# Fitting a nanobody to a mixed acidic and greasy face of ThiS

ThiS from Flammeovirga is a small sulfur-carrier protein of thiamine biosynthesis. The face targeted here poses an awkward chemical problem: acidic side chains sit right beside exposed nonpolar ones, so a binder must answer charge and grease within a few ångströms. The binder is a nanobody. Nothing was measured in a laboratory: the structures are computed, and each effect was called from a prediction model's own score of the interface.

Target sequence: MNITVNNKSVSLPSAYSIAQLLEHMNISVARGTVAVAINDEIISKDLWEKHAITENDHVTIVAPAQGG

Starting nanobody sequence: EVQLVESGGGLVQPGGSLRLSCAASGRTLGIRIMGWFRQAPGQEREFVALINVRRGVTDYSDSAKGRFTISRDNAKNTVYLQMNSLKPEDTGVYFCAAKERSFDFDFYWGQGTQVTVSS

Structure prediction before any mutation:
Amino acid sequence: MNITVNNKSVSLPSAYSIAQLLEHMNISVARGTVAVAINDEIISKDLWEKHAITENDHVTIVAPAQGG
Amino acid sequence: EVQLVESGGGLVQPGGSLRLSCAASGRTLGIRIMGWFRQAPGQEREFVALINVRRGVTDYSDSAKGRFTISRDNAKNTVYLQMNSLKPEDTGVYFCAAKERSFDFDFYWGQGTQVTVSS
Repeated sequence: MNITVNNKSVSLPSAYSIAQLLEHMNISVARGTVAVAINDEIISKDLWEKHAITENDHVTIVAPAQGG
Repeated sequence: EVQLVESGGGLVQPGGSLRLSCAASGRTLGIRIMGWFRQAPGQEREFVALINVRRGVTDYSDSAKGRFTISRDNAKNTVYLQMNSLKPEDTGVYFCAAKERSFDFDFYWGQGTQVTVSS
């Protein structure tokens, strides 16, 4: 399965939920400061465990970063 | 070429409220997501609240949920952040951000507005 995450190609071994994708990419969600959008649609964190990622999804992950 | 202008920051006592505004101008037709981020000195910039500009779907950081409300004026490319029950840890610079439909990850950023919560 091929998707993009923050405009970079990612190949997944199987169908993942959003929660599984975040774990696969080693993104910590413990601080509650991560947001996810798929195809420019915000997906509430309450849905991450059940929301399936599909082929060619454009995933945006918003995580903490040092500001410029 | 999107410009974002924040207003409404200031000094407030703990437990107080502020309402931030962000007006978007320029090539705004492609904007799909708007929201608020914040940064305290020595900390990473972190998301506070996001909204889909057409569908109105929202998401909040854990620290904002239950205290802050993001909303959008349908006619004006303007988003608001209503901040209630403010705490000293909410102190920081609040940045408006917008993302257009492009597949680039980058947000447009405003200049920021200072929020200080102190007795």

On the target, D40 and E41 supply negative charge, I42 and V62 supply nonpolar surface, and K45 adds a positive charge nearby. In the starting model, the binder's R32 lies on D40, its R55 pairs with E41 and its K99 pairs with D40. The binder's N52 hydrogen-bonds to the backbone of D40 and I42, while its F105 covers N6. Framework residues, notably R45, F47 and D62, hold a neighboring edge. Each mutant below was compared with the parent sequence, meaning the best design at that point.

## V57T and D104N

V57T with D104N is predicted to be binding-neutral, and the parent sequence stayed in place. The binder's V57 had rested on target I42, and T57 made only marginal contact there. D104 had grazed target N7, and N104 found no steady partner. Elsewhere, the binder's S102 gained hydrogen bonds to D40 while E44 lost its salt bridge with R31, so gains and losses may have offset each other.

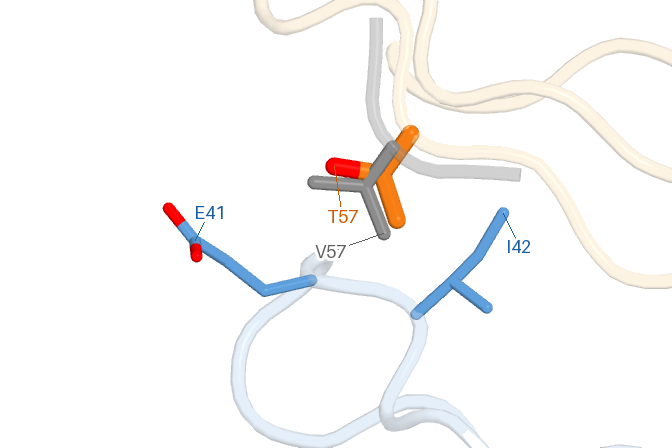
V57T in the binder, old side chain gray and new one orange, with target residues E41 and I42 in blue. Dashes in these pictures mark polar contacts in a single prediction; the discussion ignores those that don't recur across predictions.

## R32Y, R55Y and D59Q

Judged against the parent sequence, R32Y, R55Y and D59Q together are predicted to confer greatly diminished binding to the target; the mutant was dropped. The model could not place it reliably, so only the old contacts can be read: R32 on D40, R55 paired with E41, and D59 close to K45. Removing two positive charges that face acidic residues probably hurt, though the mutations were not separated.

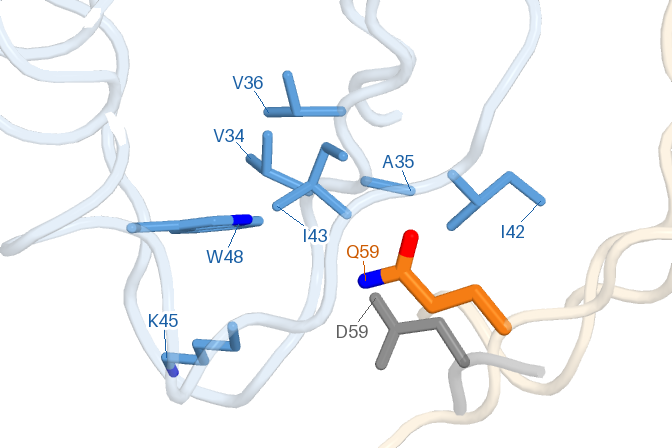
D59Q in the binder, with target residues V34, A35, V36, I42, I43, K45 and W48.

## I33L and D104P

I33L with D104P — predicted call: worse. The parent sequence was kept. The binder's I33 had touched both D40 and I42 on the target; L33 kept only I42. P104 still brushed N7, as D104 had. E44 again lost its salt bridge with R31, but that also happened in the neutral V57T mutant, so the contacts do not clearly explain the drop.

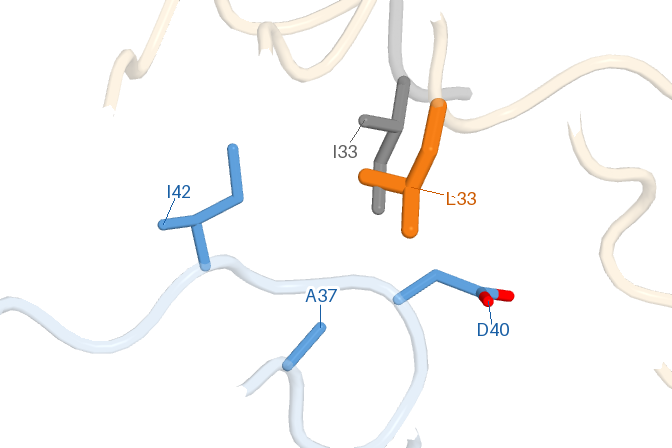
I33L in the binder, with target residues A37, D40 and I42.

## I51Y, N52L and F105E

The combination of I51Y, N52L and F105E is predicted to be a large loss for binding, and it was not carried forward. No trustworthy placement emerged. In the parent sequence, I51 sat lightly against target I42, N52 hydrogen-bonded to the backbone of D40 and I42, and F105 covered N6. Leucine's side chain cannot hydrogen-bond, which is one likely contributor.

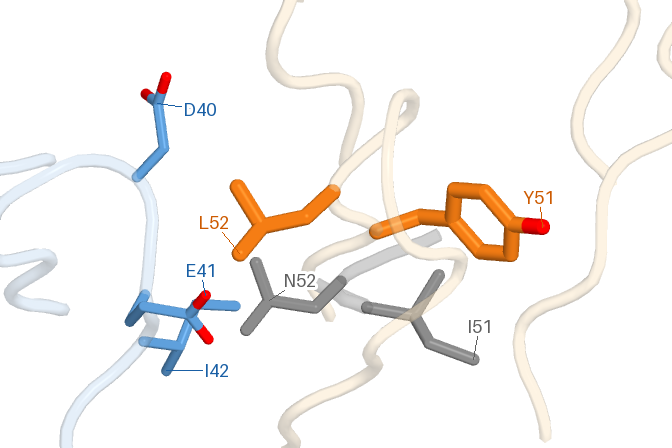
N52L and I51Y in the binder, with target residues D40, E41 and I42.

## N52Y and F103Q

Compared with the parent sequence, N52Y plus F103Q is predicted to confer much weaker binding to the target, and the parent sequence stood. The pose was again unreliable. N52 had its backbone hydrogen bonds to D40 and I42, and F103 had lain on target H58. Tyrosine is far bulkier than asparagine, so crowding at position 52 is a plausible cause, but F103Q could share the blame.

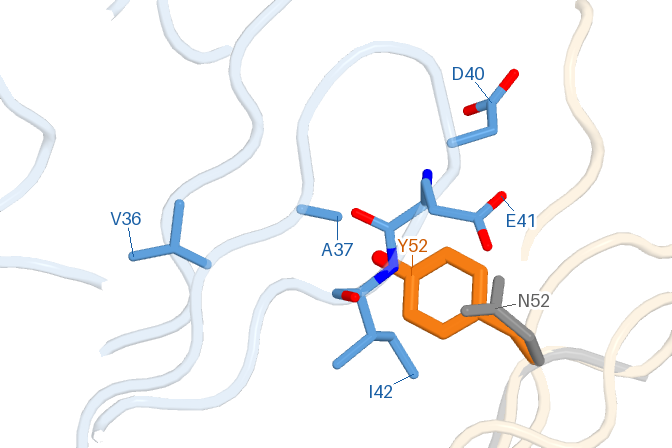
N52Y laid onto the earlier design's pose, with target residues V36, A37, D40, E41 and I42.

## N52I and R101H

N52I with R101H — predicted call: far worse. The parent sequence remained. The model gave no dependable interface for this mutant. Before the change, N52 bonded to the backbone of D40 and I42, and R101 only skimmed D40. Isoleucine, like leucine, can fill space near I42 but offers no hydrogen bond, which may be part of the problem.

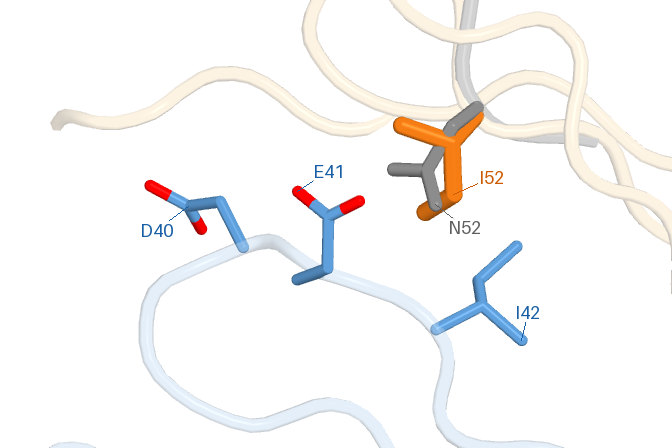
N52I laid onto the earlier design's pose, with target residues D40, E41 and I42.

## L50Y and F105N

L50Y together with F105N is predicted to be a large loss for binding; the mutant was set aside. Its placement was too uncertain to interpret. The binder's L50 had sat lightly among the nonpolar target residues A35, I42 and V62, while F105 covered N6. Asparagine lacks the broad aromatic face of phenylalanine, a reasonable but unisolated explanation.

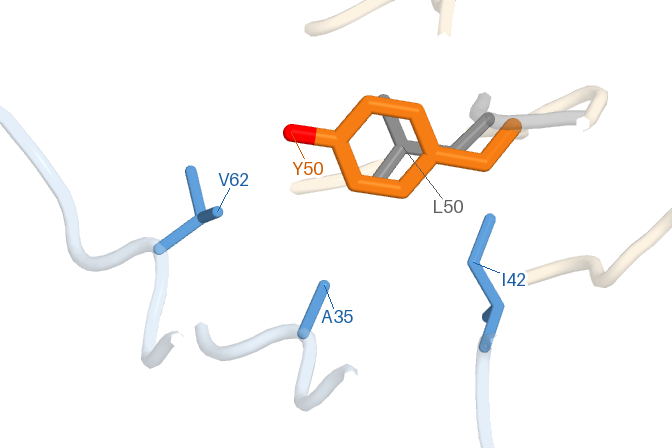
L50Y in the binder, with target residues A35, I42 and V62.

## R32G, I33V and D59T

Against the parent sequence, R32G, I33V and D59T are jointly predicted to confer far poorer binding to the target, and none was kept. The modelled pose lost its reliability. R32 had lain on D40, I33 on D40 and I42, and D59 near I42 and K45. Glycine leaves nothing to face D40, so the missing arginine is a likely factor among three.

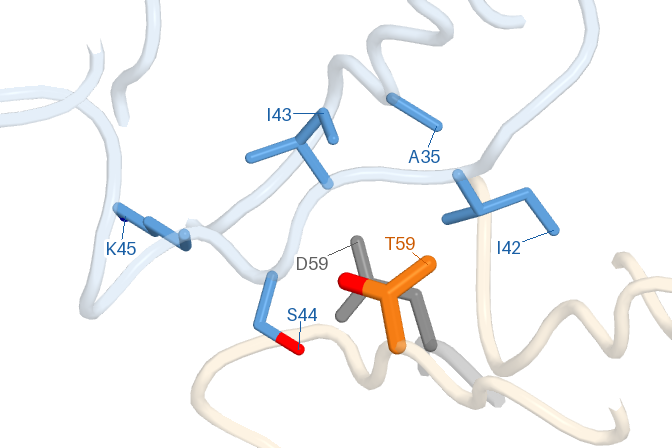
D59T in the binder, with target residues A35, I42, I43, S44 and K45.

## D59L and R101H

D59L with R101H — predicted call: far worse. The parent sequence was retained. Once more there was no interface worth reading. D59 had been near I42, S44 and K45, and R101 near D40. R101H also appeared in the failed N52I mutant; histidine usually carries less positive charge than arginine, which may matter beside D40, but neither mutant tested it alone.

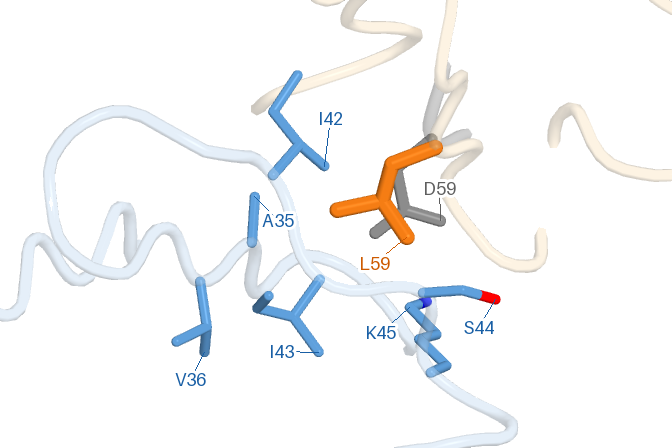
D59L in the binder, with target residues A35, V36, I42, I43, S44 and K45.

## R32A and L50N

The pair R32A and L50N is predicted to be a large loss for binding, so the parent sequence was unchanged. The model could not settle on a pose. R32 had covered D40, and L50 had sat beside A35, I42 and V62. Putting polar asparagine against that nonpolar patch is a likely mismatch, although the loss of arginine's charge is confounded with it.

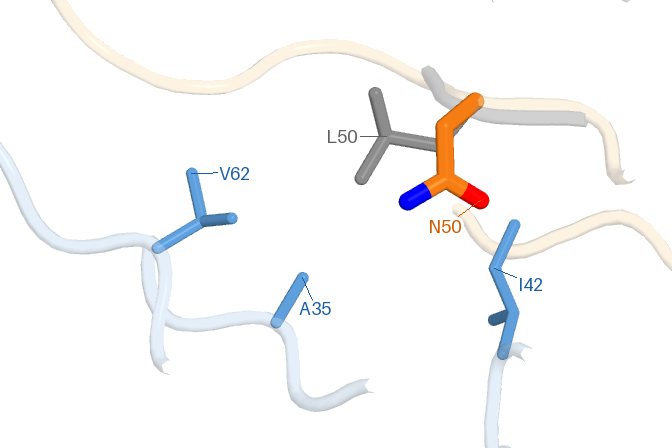
L50N laid onto the earlier design's pose, with target residues A35, I42 and V62.

## N52S and D104N

Relative to the parent sequence, N52S plus D104N is predicted to confer improved binding to the target, and both mutations were carried forward. N52's hydrogen bonds to the backbone of D40 and I42 gave way to an S52 hydrogen bond with E41, with I42 still covered. N104 only grazed N7, as D104 had. S102 gained hydrogen bonds to D40 and contact with H58, but it did so in the neutral V57T, D104N mutant too. Small, polar serine therefore looks like the likelier source of the gain, though it was not tested alone.

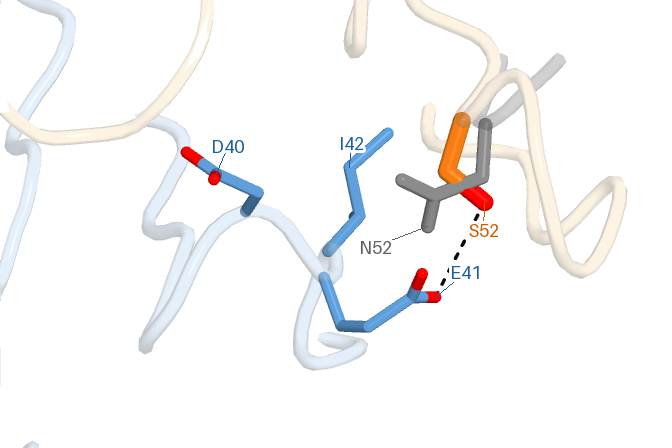
N52S in the binder, with target residues D40, E41 and I42.

## S52Y and F105H

S52Y with F105H — predicted call: far worse. The new parent sequence held. The model lost a dependable pose. S52 had bonded to E41 and rested on I42; F105 had covered N6, N7 and T60. Tyrosine had now failed at position 52 with two different partners, which is consistent with too much bulk there.

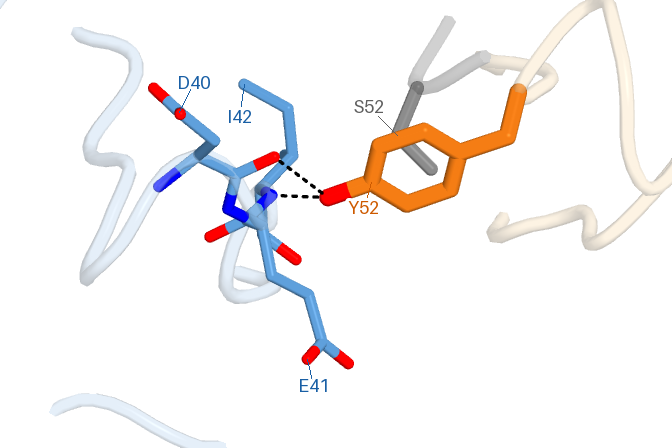
S52Y in the binder, with target residues D40, E41 and I42.

## I33R, S52V and F105Y

The trio I33R, S52V and F105Y is predicted to be a large loss for binding and was discarded. Its interface could not be resolved with confidence. I33 had lain on I42, S52 had bonded to E41, and F105 had covered N6, N7 and T60. Valine is small but cannot replace serine's hydrogen bond, a possible cause that the other two mutations obscure.

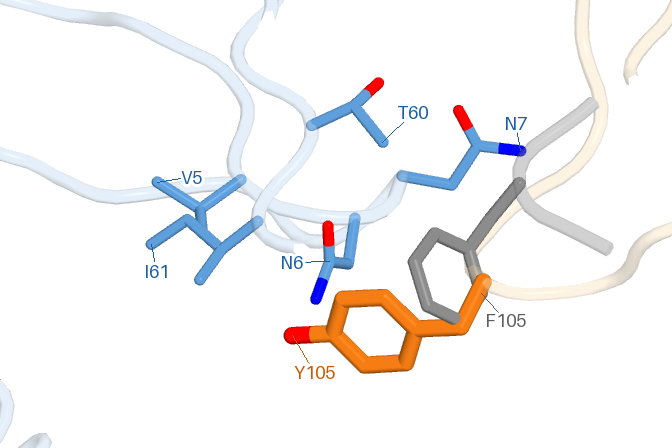
F105Y laid onto the earlier design's pose, with target residues V5, N6, N7, T60 and I61.

## V57T and F103P

Set against the parent sequence, V57T with F103P is predicted to confer better binding to the target, and the pair was carried forward. V57 had rested on I42; T57's side chain hydrogen-bonded to that residue's backbone. F103 gave up a backbone hydrogen bond to N7, leaving P103 lightly against N7 and H58. Nearby, L50 settled on I42, and S52 turned to E41 and the I42 backbone. Threonine's added polarity may have helped, but V57T was neutral beside D104N, so the credit stays shared.

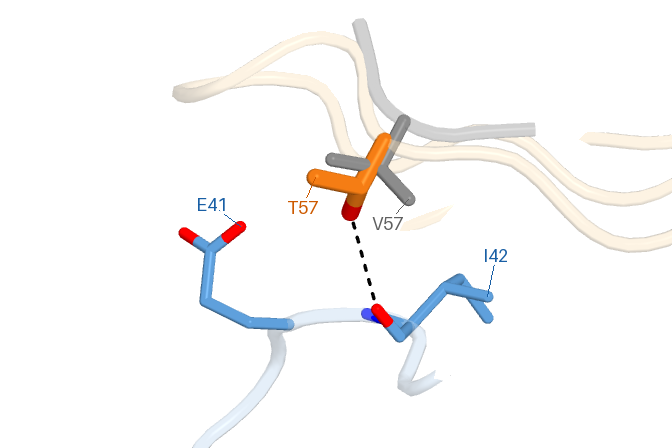
V57T in the binder, with target residues E41 and I42.

## S52N and D106N

S52N with D106N — predicted call: worse. The parent sequence was kept. S52's contact with E41 and its bond to the I42 backbone were replaced by an N52 bond to the backbone of D40. R55 regained a salt bridge with E41, yet I33 and L50 left I42, and T57 lost its hydrogen bond there. Position 106 had no steady target contact either way. The larger asparagine may have disturbed the packing around I42.

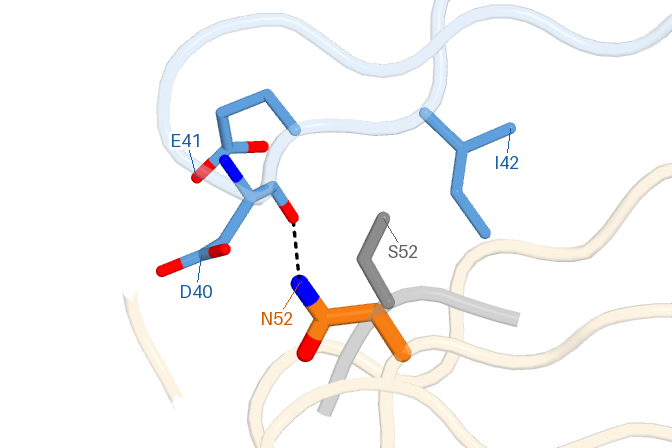
S52N in the binder, with target residues D40, E41 and I42.

## I51F and R54I

I51F combined with R54I is predicted to be a loss for binding, and neither mutation was kept. Both positions touched the target only lightly before and after, 51 at I42 and 54 at E41. Around them, T57 traded its hydrogen bond for packing on I42, and I33 moved off that residue. Losing R54's positive charge near E41 may have contributed.

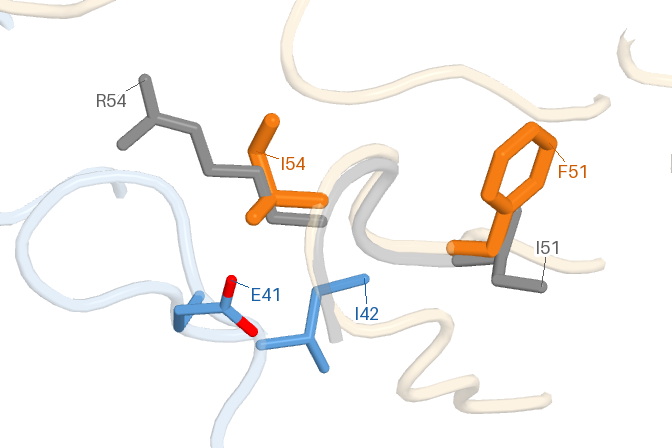
I51F and R54I in the binder, with target residues E41 and I42.

## I51F, D59T and D106F

Measured against the parent sequence, I51F, D59T and D106F together are predicted to confer improved binding to the target, and all three were carried forward. D59 had paired with K45; T59 instead lay on I42. F51 still only grazed I42, and F106 had no steady target contact. L50 shifted from I42 to V62, and T57 now packed on I42. Threonine, uncharged and partly nonpolar, may suit I42 better than aspartate does, but the three mutations were not separated.

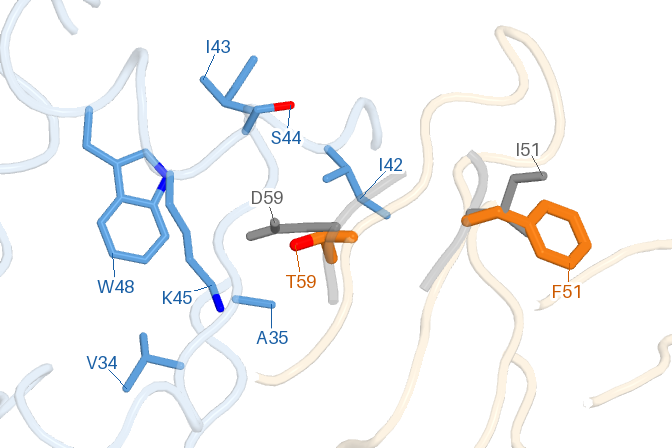
D59T and I51F in the binder, with target residues V34, A35, I42, I43, S44, K45 and W48.

## S52N, T59D and N104S

S52N, T59D and N104S — predicted call: worse. The parent sequence stayed. N52 bonded to the backbone of D40 and covered I42, but S52's contact with E41 was gone. D59 lay on I42 without recovering its salt bridge to K45, and S104 grazed N7 as N104 had. L50 left V62, and T57 left I42. An unpaired charge against nonpolar I42 is a plausible cost, as is the return of asparagine at position 52.

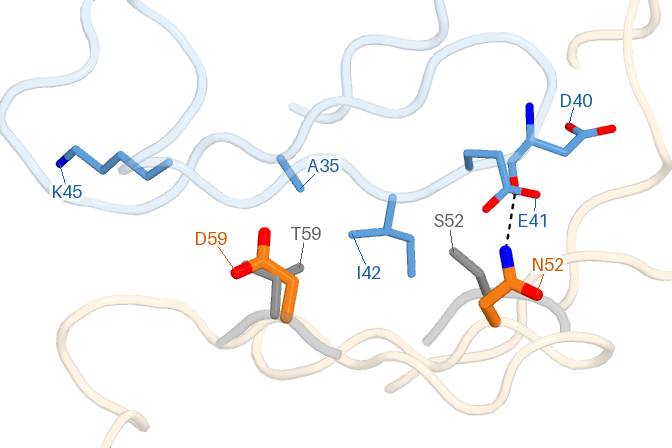
S52N and T59D in the binder, with target residues A35, D40, E41, I42 and K45.

## T59S, K99N and F105L

The set T59S, K99N and F105L is predicted to be a large loss for binding, and the parent sequence was left as it was. The model found no reliable placement. T59 had covered I42, K99 had paired with D40 while lying on T60, and F105 had covered N6 and T60. Neutral asparagine cannot form K99's salt bridge, a likely contributor among the three.

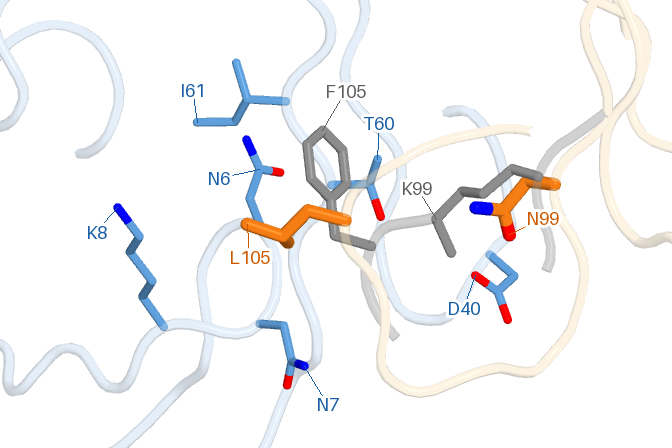
F105L and K99N laid onto the earlier design's pose, with target residues N6, N7, K8, D40, T60 and I61.

## The final design

The best design overall is the I51F, D59T, D106F mutant, which also carries N52S, D104N, V57T and F103P. It is predicted to bind far better than the starting nanobody, with a confidently modelled interface.

Final nanobody sequence: EVQLVESGGGLVQPGGSLRLSCAASGRTLGIRIMGWFRQAPGQEREFVALFSVRRGTTTYSDSAKGRFTISRDNAKNTVYLQMNSLKPEDTGVYFCAAKERSPNFFFYWGQGTQVTVSS

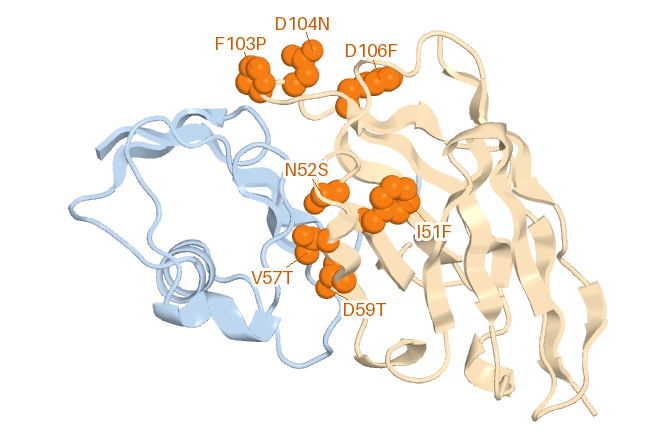
The whole final complex, with the target pale blue, the binder pale orange and the side chains that differ from the start shown as orange spheres.

## What this target wants from a binder

The predictions favor positive charge facing the acidic pair D40 and E41. The binder's R32, R55 and K99 fill that role, and every mutant that replaced one of them scored far worse, always alongside other mutations.

Around I42, they favor compact side chains. Position 52 gives the clearest lesson: serine appeared in the improved designs, asparagine was weaker both times it returned, and tyrosine, leucine, isoleucine and valine all appeared in failures. Threonine at 57 was neutral in one setting and part of a gain in another. Threonine at 59 failed beside R32G and I33V but belongs to the best design, so its value depends on its surroundings. I33 and L50 are best left alone, since no replacement at either scored well.

F105 should stay phenylalanine on the evidence so far: glutamate, asparagine, histidine, tyrosine and leucine each appeared in a failed mutant, though never alone. The framework edge formed by R45, F47 and D62 persisted from start to finish and was never mutated, so keeping it is prudent rather than proven. Above all, the predictions advise against bulky or purely nonpolar side chains at position 52, and against giving up the positive charges that face D40 and E41.